# Substitutions in a nanobody designed against UPF0237 protein PAE3582

Target, UPF0237 protein PAE3582: MELAVVSVLGADRVGIVAGISSVLAKHNVNIVDISQTVVQNIFSMVMIVDISKADVDISQLRRELEEEGKRLGVMVAVYHIDVFKYMQRI

Starting nanobody, numbered sequentially: QLQLVESGGGLVQAGGSMRLSCAASGTGIIIYMGWHRQAPGKQRELVAKILLSRPDYDDSVKGRFTISRDNTKNTVYLQMNSLKVEDTAVYYCAATVVTGGLDTYWGQGTQVTVSS

The two are predicted to dock like this:
Amino acid sequence: MELAVVSVLGADRVGIVAGISSVLAKHNVNIVDISQTVVQNIFSMVMIVDISKADVDISQLRRELEEEGKRLGVMVAVYHIDVFKYMQRI
Amino acid sequence: QLQLVESGGGLVQAGGSMRLSCAASGTGIIIYMGWHRQAPGKQRELVAKILLSRPDYDDSVKGRFTISRDNTKNTVYLQMNSLKVEDTAVYYCAATVVTGGLDTYWGQGTQVTVSS
């Protein structure tokens, strides 16, 4: 299983989750875990996604997710899970 | 910038229980939170970490320790049961966050002492 983390931050509005999830579904990316909150009209979300069957590489996926973020008025960041592996092992 | 404050450490007899808390304050989206420990004369080691709702444990604490997270308070907990003398260490909270890039922050540590 090859995992990535998707983070989303911006003004809350209708369709953020649907838009981001549609890009993931288009590329065969499954959502493994998700947490989202809205505080004072600020939307924040973190997803763990499985990219092992994706039809594009992580660079292409990130570009498309960032583009969808622009359409929705939110910032999107995408990291391969390995980025976090070394930060927590000391 | 993120600050982490640990609490809940102290002295406990072997076989006892203790709960550690770590509250995060500041900006950024917290991806990972976790606990590390450093015993006298040893290197700091991972005890438990939690990614969203997904915990992971060092083998030495499985079945005895439970990590949990309250996302509404940005607080992580470590419930420590069946404590052993070898669990004696300074316990550090850590968090990895998205701010403008990725950063990991550490607390100052809390002492846990398990007496026989």
């Amino acid at each position: 299983m090859e995992l990535a983390v998707v983070s989303v931050l911006g003004a809350d509005r209708v369709g953020i989750v649907a838009g981001i999830s549609s890009v993931l579904a288009k590329h065969n990316v499954n959502i493994v875990d998700i947490s989202q909150t809205v505080v004072q009209n600020i939307f924040s979300m973190v997803m763990i996604v499985d990219i092992s069957k994706a039809d594009v590489d992580i660079s292409q996926l990130r570009r498309e997710l960032e583009e969808e973020g622009k359409r929705l008025g939110v910032m999107v960041a995408v990291y391969h899970i390995d980025v976090f592996k070394y930060m927590q092992r000391i | 910038q993120l600050q982490l404050v640990e609490s809940g450490g102290g002295l406990v007899q072997a076989g006892g229980s203790m709960r550690l808390s770590c509250a995060a304050s500041g900006t950024g989206i917290i991806i990972y939170m976790g606990w590390h420990r450093q015993a006298p004369g040893k290197q700091r080691e991972l005890v438990a970490k939690i990614l969203l709702s997904r915990p992971d444990y060092d083998d030495s604490v499985k079945g005895r320790f439970t990590i949990s997270r309250d996302n509404t308070k940005n607080t992580v907990y470590l419930q420590m049961n069946s404590l052993k003398v070898e669990d004696t260490a300074v316990y550090y909270c850590a968090a990895t966050v998205v701010t403008g890039g990725l950063d990991t922050y550490w607390g100052q540590g809390t002492q846990v002492t398990v007496s026989s």

All structures and binding outcomes described here are computed, not measured.

(1) T96Y and L102I alter CDR3 of the starting design, the initial baseline. Thr96 touches target Phe84 and hydrogen-bonds to Gln88, while Leu102 lies against target Tyr79, Val83, Phe84 and Met87. Predicted affinity is about the same, and neither substitution is kept. Tyr96 trades both contacts for target Met87, and Ile102 loses only Val83, suggesting that this patch tolerates some reshaping.

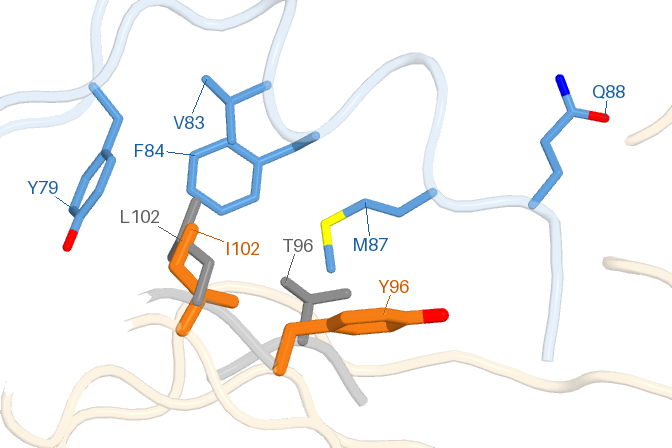
T96Y and L102I near target Tyr79, Phe84, Met87 and Gln88, with old side chains gray, new ones orange and target residues blue. Only one of the repeated predictions is pictured each time, with dashes for its possible hydrogen bonds; the description keeps to bonds found in a majority of the models.

(2) L51V shortens a CDR2 side chain that rests on target Ile48. Predicted binding is essentially unchanged, and the baseline stands. The nanobody shifts, letting Val51 reach target Ile81 and Phe84 as well as Ile48, which may compensate for its smaller size.

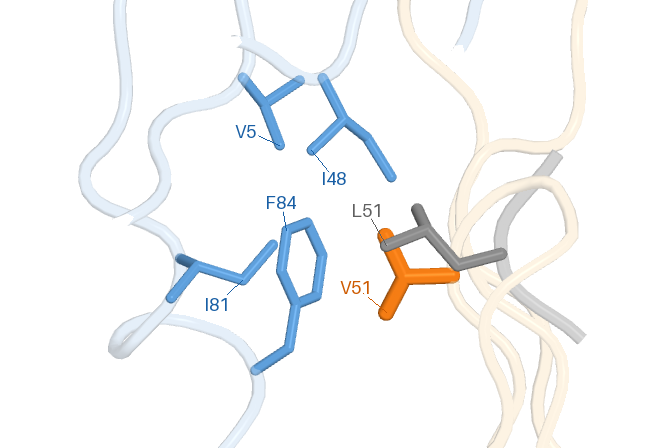
L51V beside target Ile48, Ile81 and Phe84.

(3) L51D puts a carboxylate in place of the same leucine on target Ile48. The predicted loss is large, and Leu51 stays. No reliable complex emerges, plausibly because burying a charge against a hydrophobic side chain is costly.

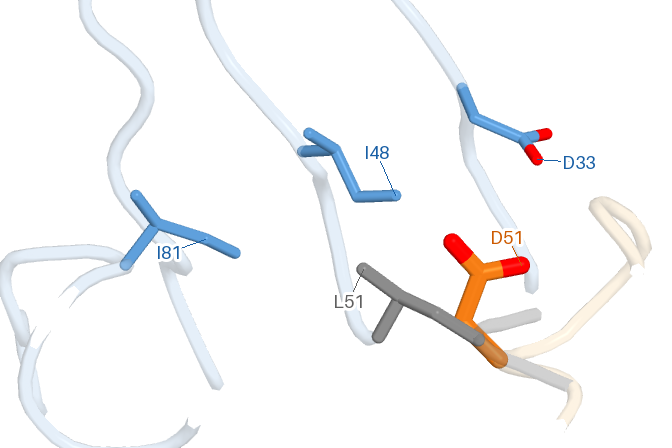
L51D overlaid on the baseline pose, with target Asp33, Ile48 and Ile81.

(4) L52F enlarges a CDR2 leucine that spans two target strands, touching Asp33, Ile34, Val46, Met47 and Ile48. Predicted affinity is lower, so the variant is dropped. Its placement is uncertain, but a rigid ring may fit poorly where the branched leucine sits.

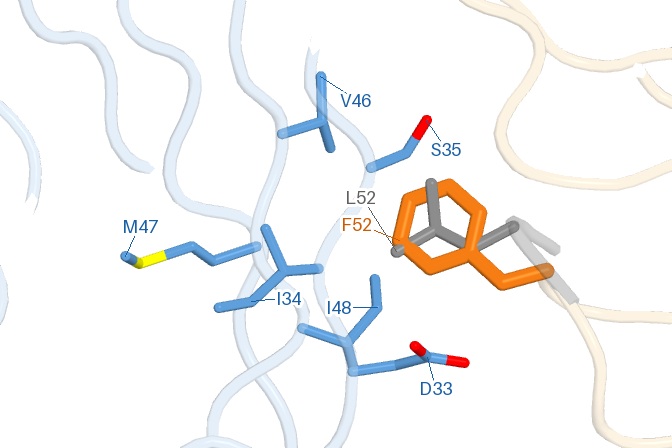
L52F among target Asp33, Ile34, Val46 and Ile48.

(5) R54W replaces a CDR2 arginine that only grazes target Val32, Asp33 and Ile48. There is no clear predicted gain or loss, and Arg54 remains. Trp54 lies against all three residues and target Leu3, so the added contacts do not account for the outcome.

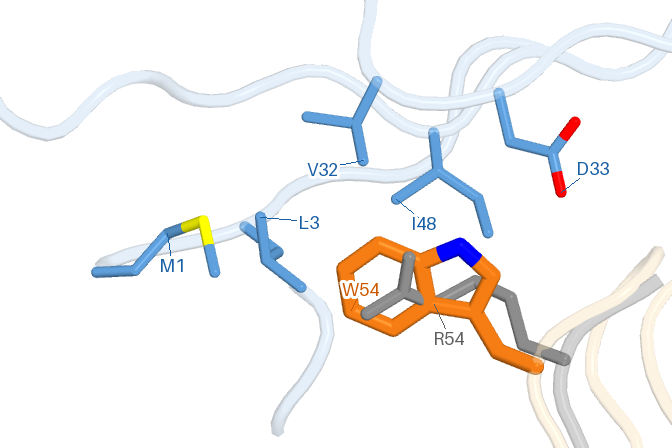
R54W near target Leu3, Val32, Asp33 and Ile48.

(6) L52Y introduces a phenol where leucine meets the target strands bearing Asp33 and Val46. Predicted binding is weaker, and the baseline is retained. The model finds no dependable binding arrangement. Since phenylalanine behaves similarly, ring bulk is a likelier cause than the hydroxyl.

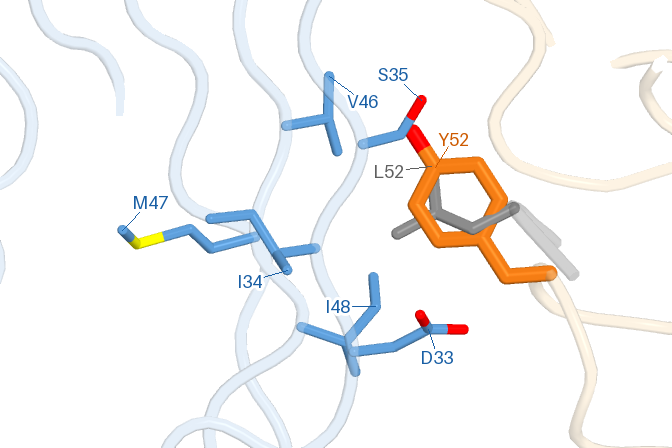
L52Y among target Asp33, Ile34, Val46 and Ile48.

(7) S53G removes the side chain of a CDR2 serine that hydrogen-bonds to target Asp33 through both its hydroxyl and its backbone. Predicted affinity is much lower, and Ser53 is kept. The complex cannot be modelled with confidence. Glycine lacks the hydroxyl and may also loosen the loop that presents binder Leu52.

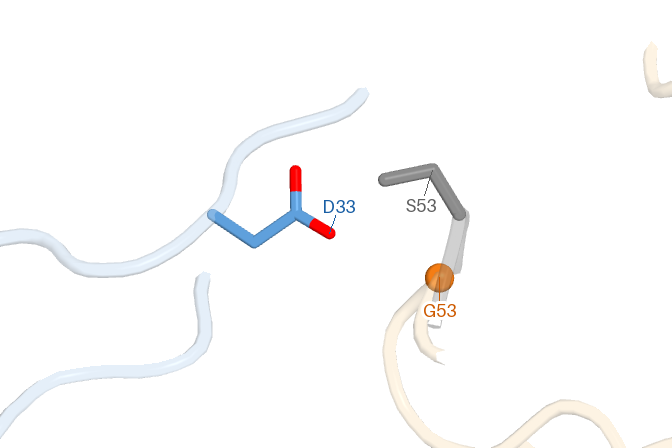
S53G overlaid on the baseline pose, with target Asp33.

(8) I29M and G101Q are made together. Ile29 in CDR1 contacts target Leu9, Ser44 and Val46, while Gly101 in CDR3 brushes target Tyr79. The pair leaves predicted binding about level and is not adopted. Met29 keeps the Ser44 and Val46 contacts and Gln101 stays marginal, so neither appears to add a useful interaction.

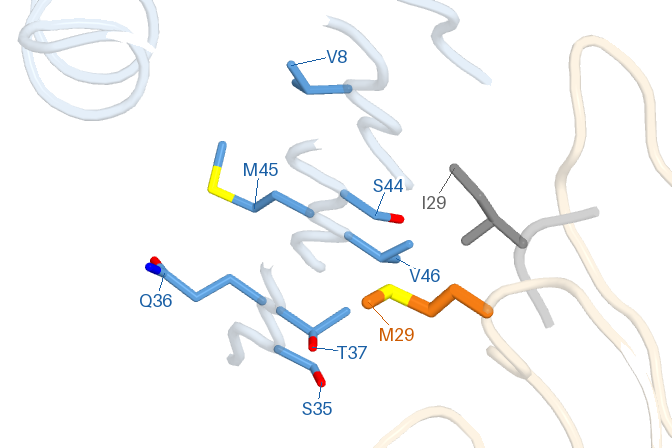
I29M beside target Ser44, Met45 and Val46.

(9) I29Q places an amide where isoleucine touches target Leu9, Ser44 and Val46. The result is a predicted gain, and this variant becomes the baseline. Gln29 still meets target Val46 and now hydrogen-bonds to Ser7, Ser44 and the backbone of Val8 and Met45. Its amide probably satisfies polar groups on these strands that neither isoleucine nor methionine can pair with.

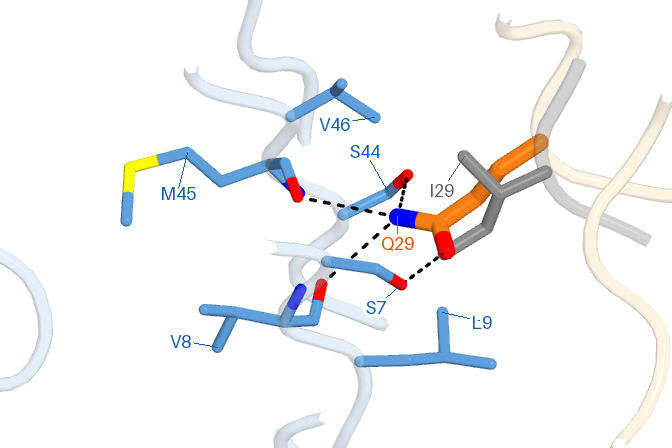
I29Q with target Ser7, Val8, Ser44, Met45 and Val46.

(10) L52F is now made alongside Gln29, again replacing the leucine on target Asp33, Ile34 and Val46 through Ile48. Predicted binding is much weaker, and the substitution is discarded. No well-defined complex results, suggesting that the new CDR1 hydrogen bonds cannot offset a poor fit here.

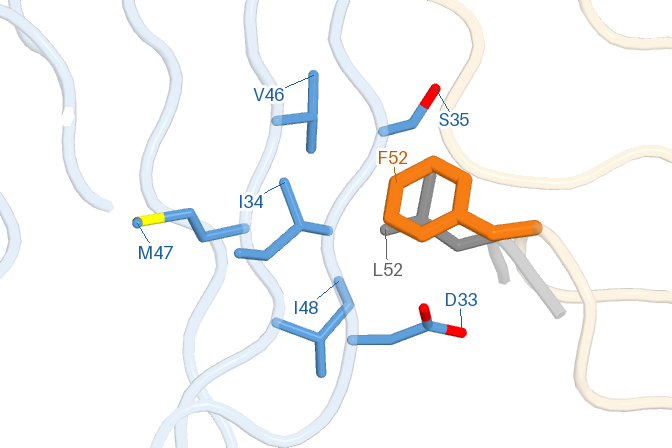
L52F in the Gln29 baseline, near target Asp33, Val46 and Ile48.

(11) L52K exchanges that leucine, on the same two target strands, for a flexible, positively charged side chain. A large predicted loss follows, leaving the baseline in place. The binding geometry is unresolved. Although target Asp33 is nearby, any salt bridge would probably not repay moving a charge from water onto this largely nonpolar patch.

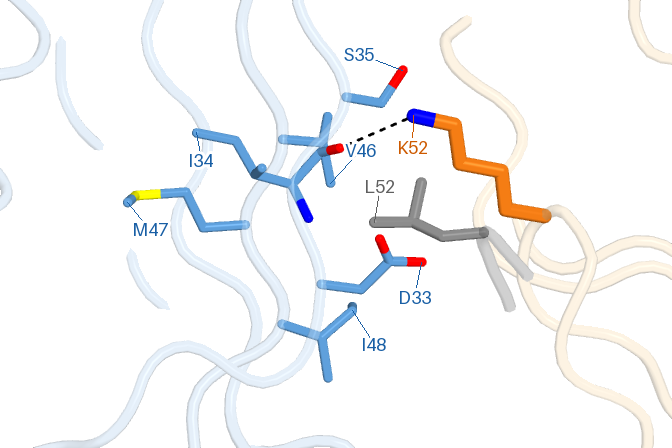
L52K among target Asp33, Ile34, Val46 and Ile48.

(12) T96M replaces the CDR3 threonine that touches target Phe84 and hydrogen-bonds to Gln88. Predicted affinity hardly moves, and Thr96 stays. Met96 lies against target Phe84 and Met87 but gives up the hydrogen bond, perhaps an even trade.

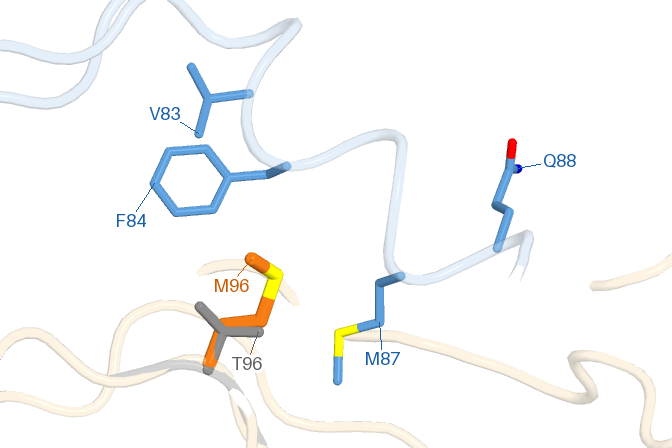
T96M near target Phe84, Met87 and Gln88.

(13) Y32L changes a CDR1 tyrosine that sits against target Phe84 and Gln88. Predicted binding is stronger, and Leu32 joins Gln29 in the baseline. The leucine keeps both contacts, adds target Met87 and hydrogen-bonds through its backbone to Gln88. Elsewhere, binder Lys49 bonds to the backbone of target Phe84 and Lys85, and binder Arg44 contacts target Ile90. The smaller side chain may let the target's C-terminal segment settle closer.

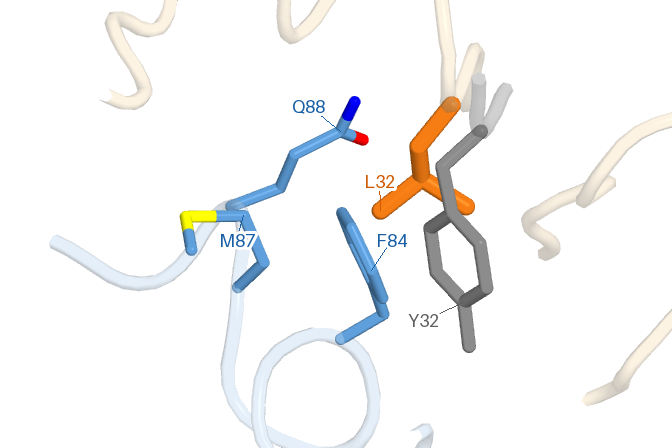
Y32L beside target Phe84, Met87 and Gln88.

(14) V98N and T104D alter two lightly engaged CDR3 residues: Val98 skims target Ser7 and Tyr79, and Thr104 just reaches target Met87 and Gln88. Predicted affinity is higher, and both substitutions enter the baseline. Asn98 hydrogen-bonds to target Ser7, while Asp104 rests against target Gln88 and bonds to its backbone. Either new bond could contribute, as neither substitution is tested alone.

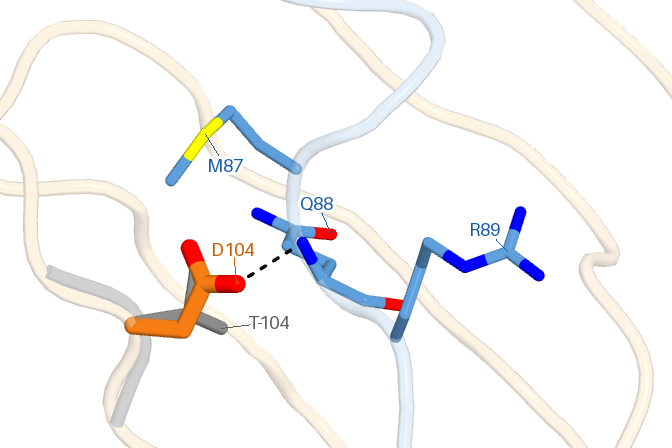
T104D near target Met87, Gln88 and Arg89.

(15) K49L removes the CDR2 amine that hydrogen-bonds to the backbone of target Phe84 and Lys85. This brings a predicted loss, so Lys49 is retained. Leu49 scarcely reaches either residue, and binder Gln29 loses its bonds to target Ser7, Val8 and Ser44 while gaining one to the Ser35 backbone. Lysine likely caps carbonyls at the end of the target helix, which leucine cannot do.

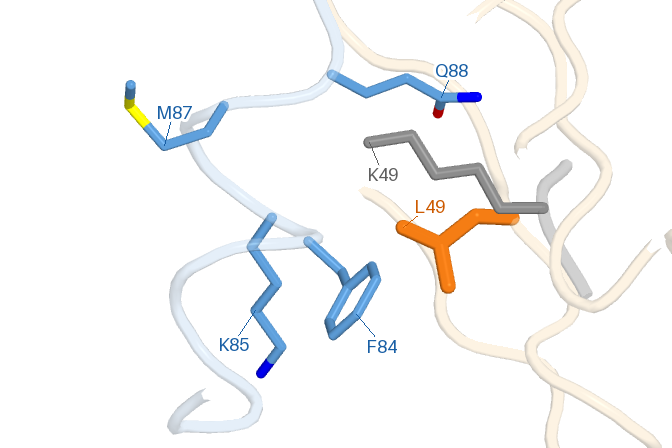
K49L near target Phe84, Lys85 and Gln88.

(16) L52Y is combined with A94N. Leu52 contacts target Asp33, Ile34 and Val46 through Ile48, and Ala94 in CDR3 touches target Gln88. Predicted affinity is much lower, and neither substitution is kept. Asn94 hydrogen-bonds to Gln88, but Tyr52 meets only target Ser35, Val46 and Ile48, and binder Ser53 loses its backbone bond to target Asp33. Given variant 6, tyrosine probably contributes to the loss, while the effect of Asn94 is unknown.

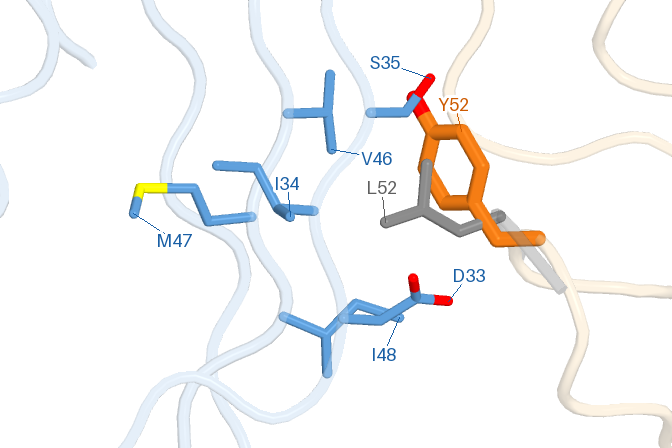
L52Y with target Asp33, Ser35, Val46 and Ile48.

The best design overall is variant 14, which carries I29Q, Y32L, V98N and T104D. Its predicted binding is much stronger than that of the starting nanobody, and its interface is modelled with confidence.

Final sequence: QLQLVESGGGLVQAGGSMRLSCAASGTGQIILMGWHRQAPGKQRELVAKILLSRPDYDDSVKGRFTISRDNTKNTVYLQMNSLKVEDTAVYYCAATVNTGGLDDYWGQGTQVTVSS

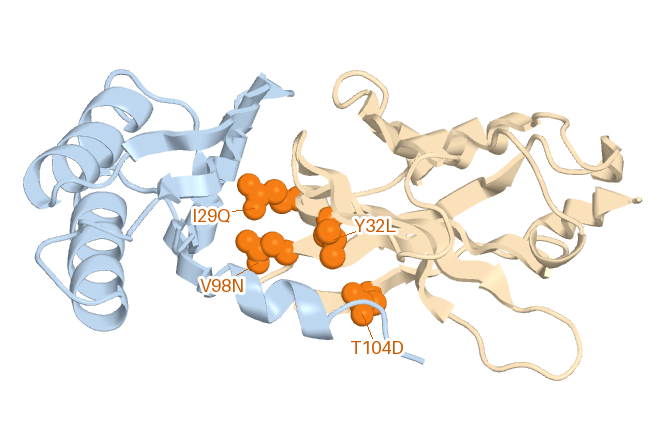
The final complex, with the target pale blue, the binder pale orange and the side chains that differ from the start as orange spheres.

Against the target's strands, the predictions favor aliphatic side chains on the nonpolar patch and hydrogen-bonding partners beside it. Binder position 52 prefers leucine against target Val46 and Ile48, position 51 accepts leucine or valine, and Ser53 pairs with target Asp33. Near target Ser7 and Ser44, glutamine is favored at binder position 29. Along the target's C-terminal helix and tail, the predictions favor leucine over tyrosine at binder position 32 and a lysine at 49 to bond with the backbone. Binder Asn98 and Asp104 are favored as a pair, reaching target Ser7 and Gln88, respectively.

The predictions argue against aromatic residues or lysine at binder position 52, aspartate at 51, glycine at 53 and leucine at 49. Larger side chains at 54 and 96 are tolerated but bring no predicted gain, whereas every variant with a predicted gain adds hydrogen bonds, including at least one involving a backbone.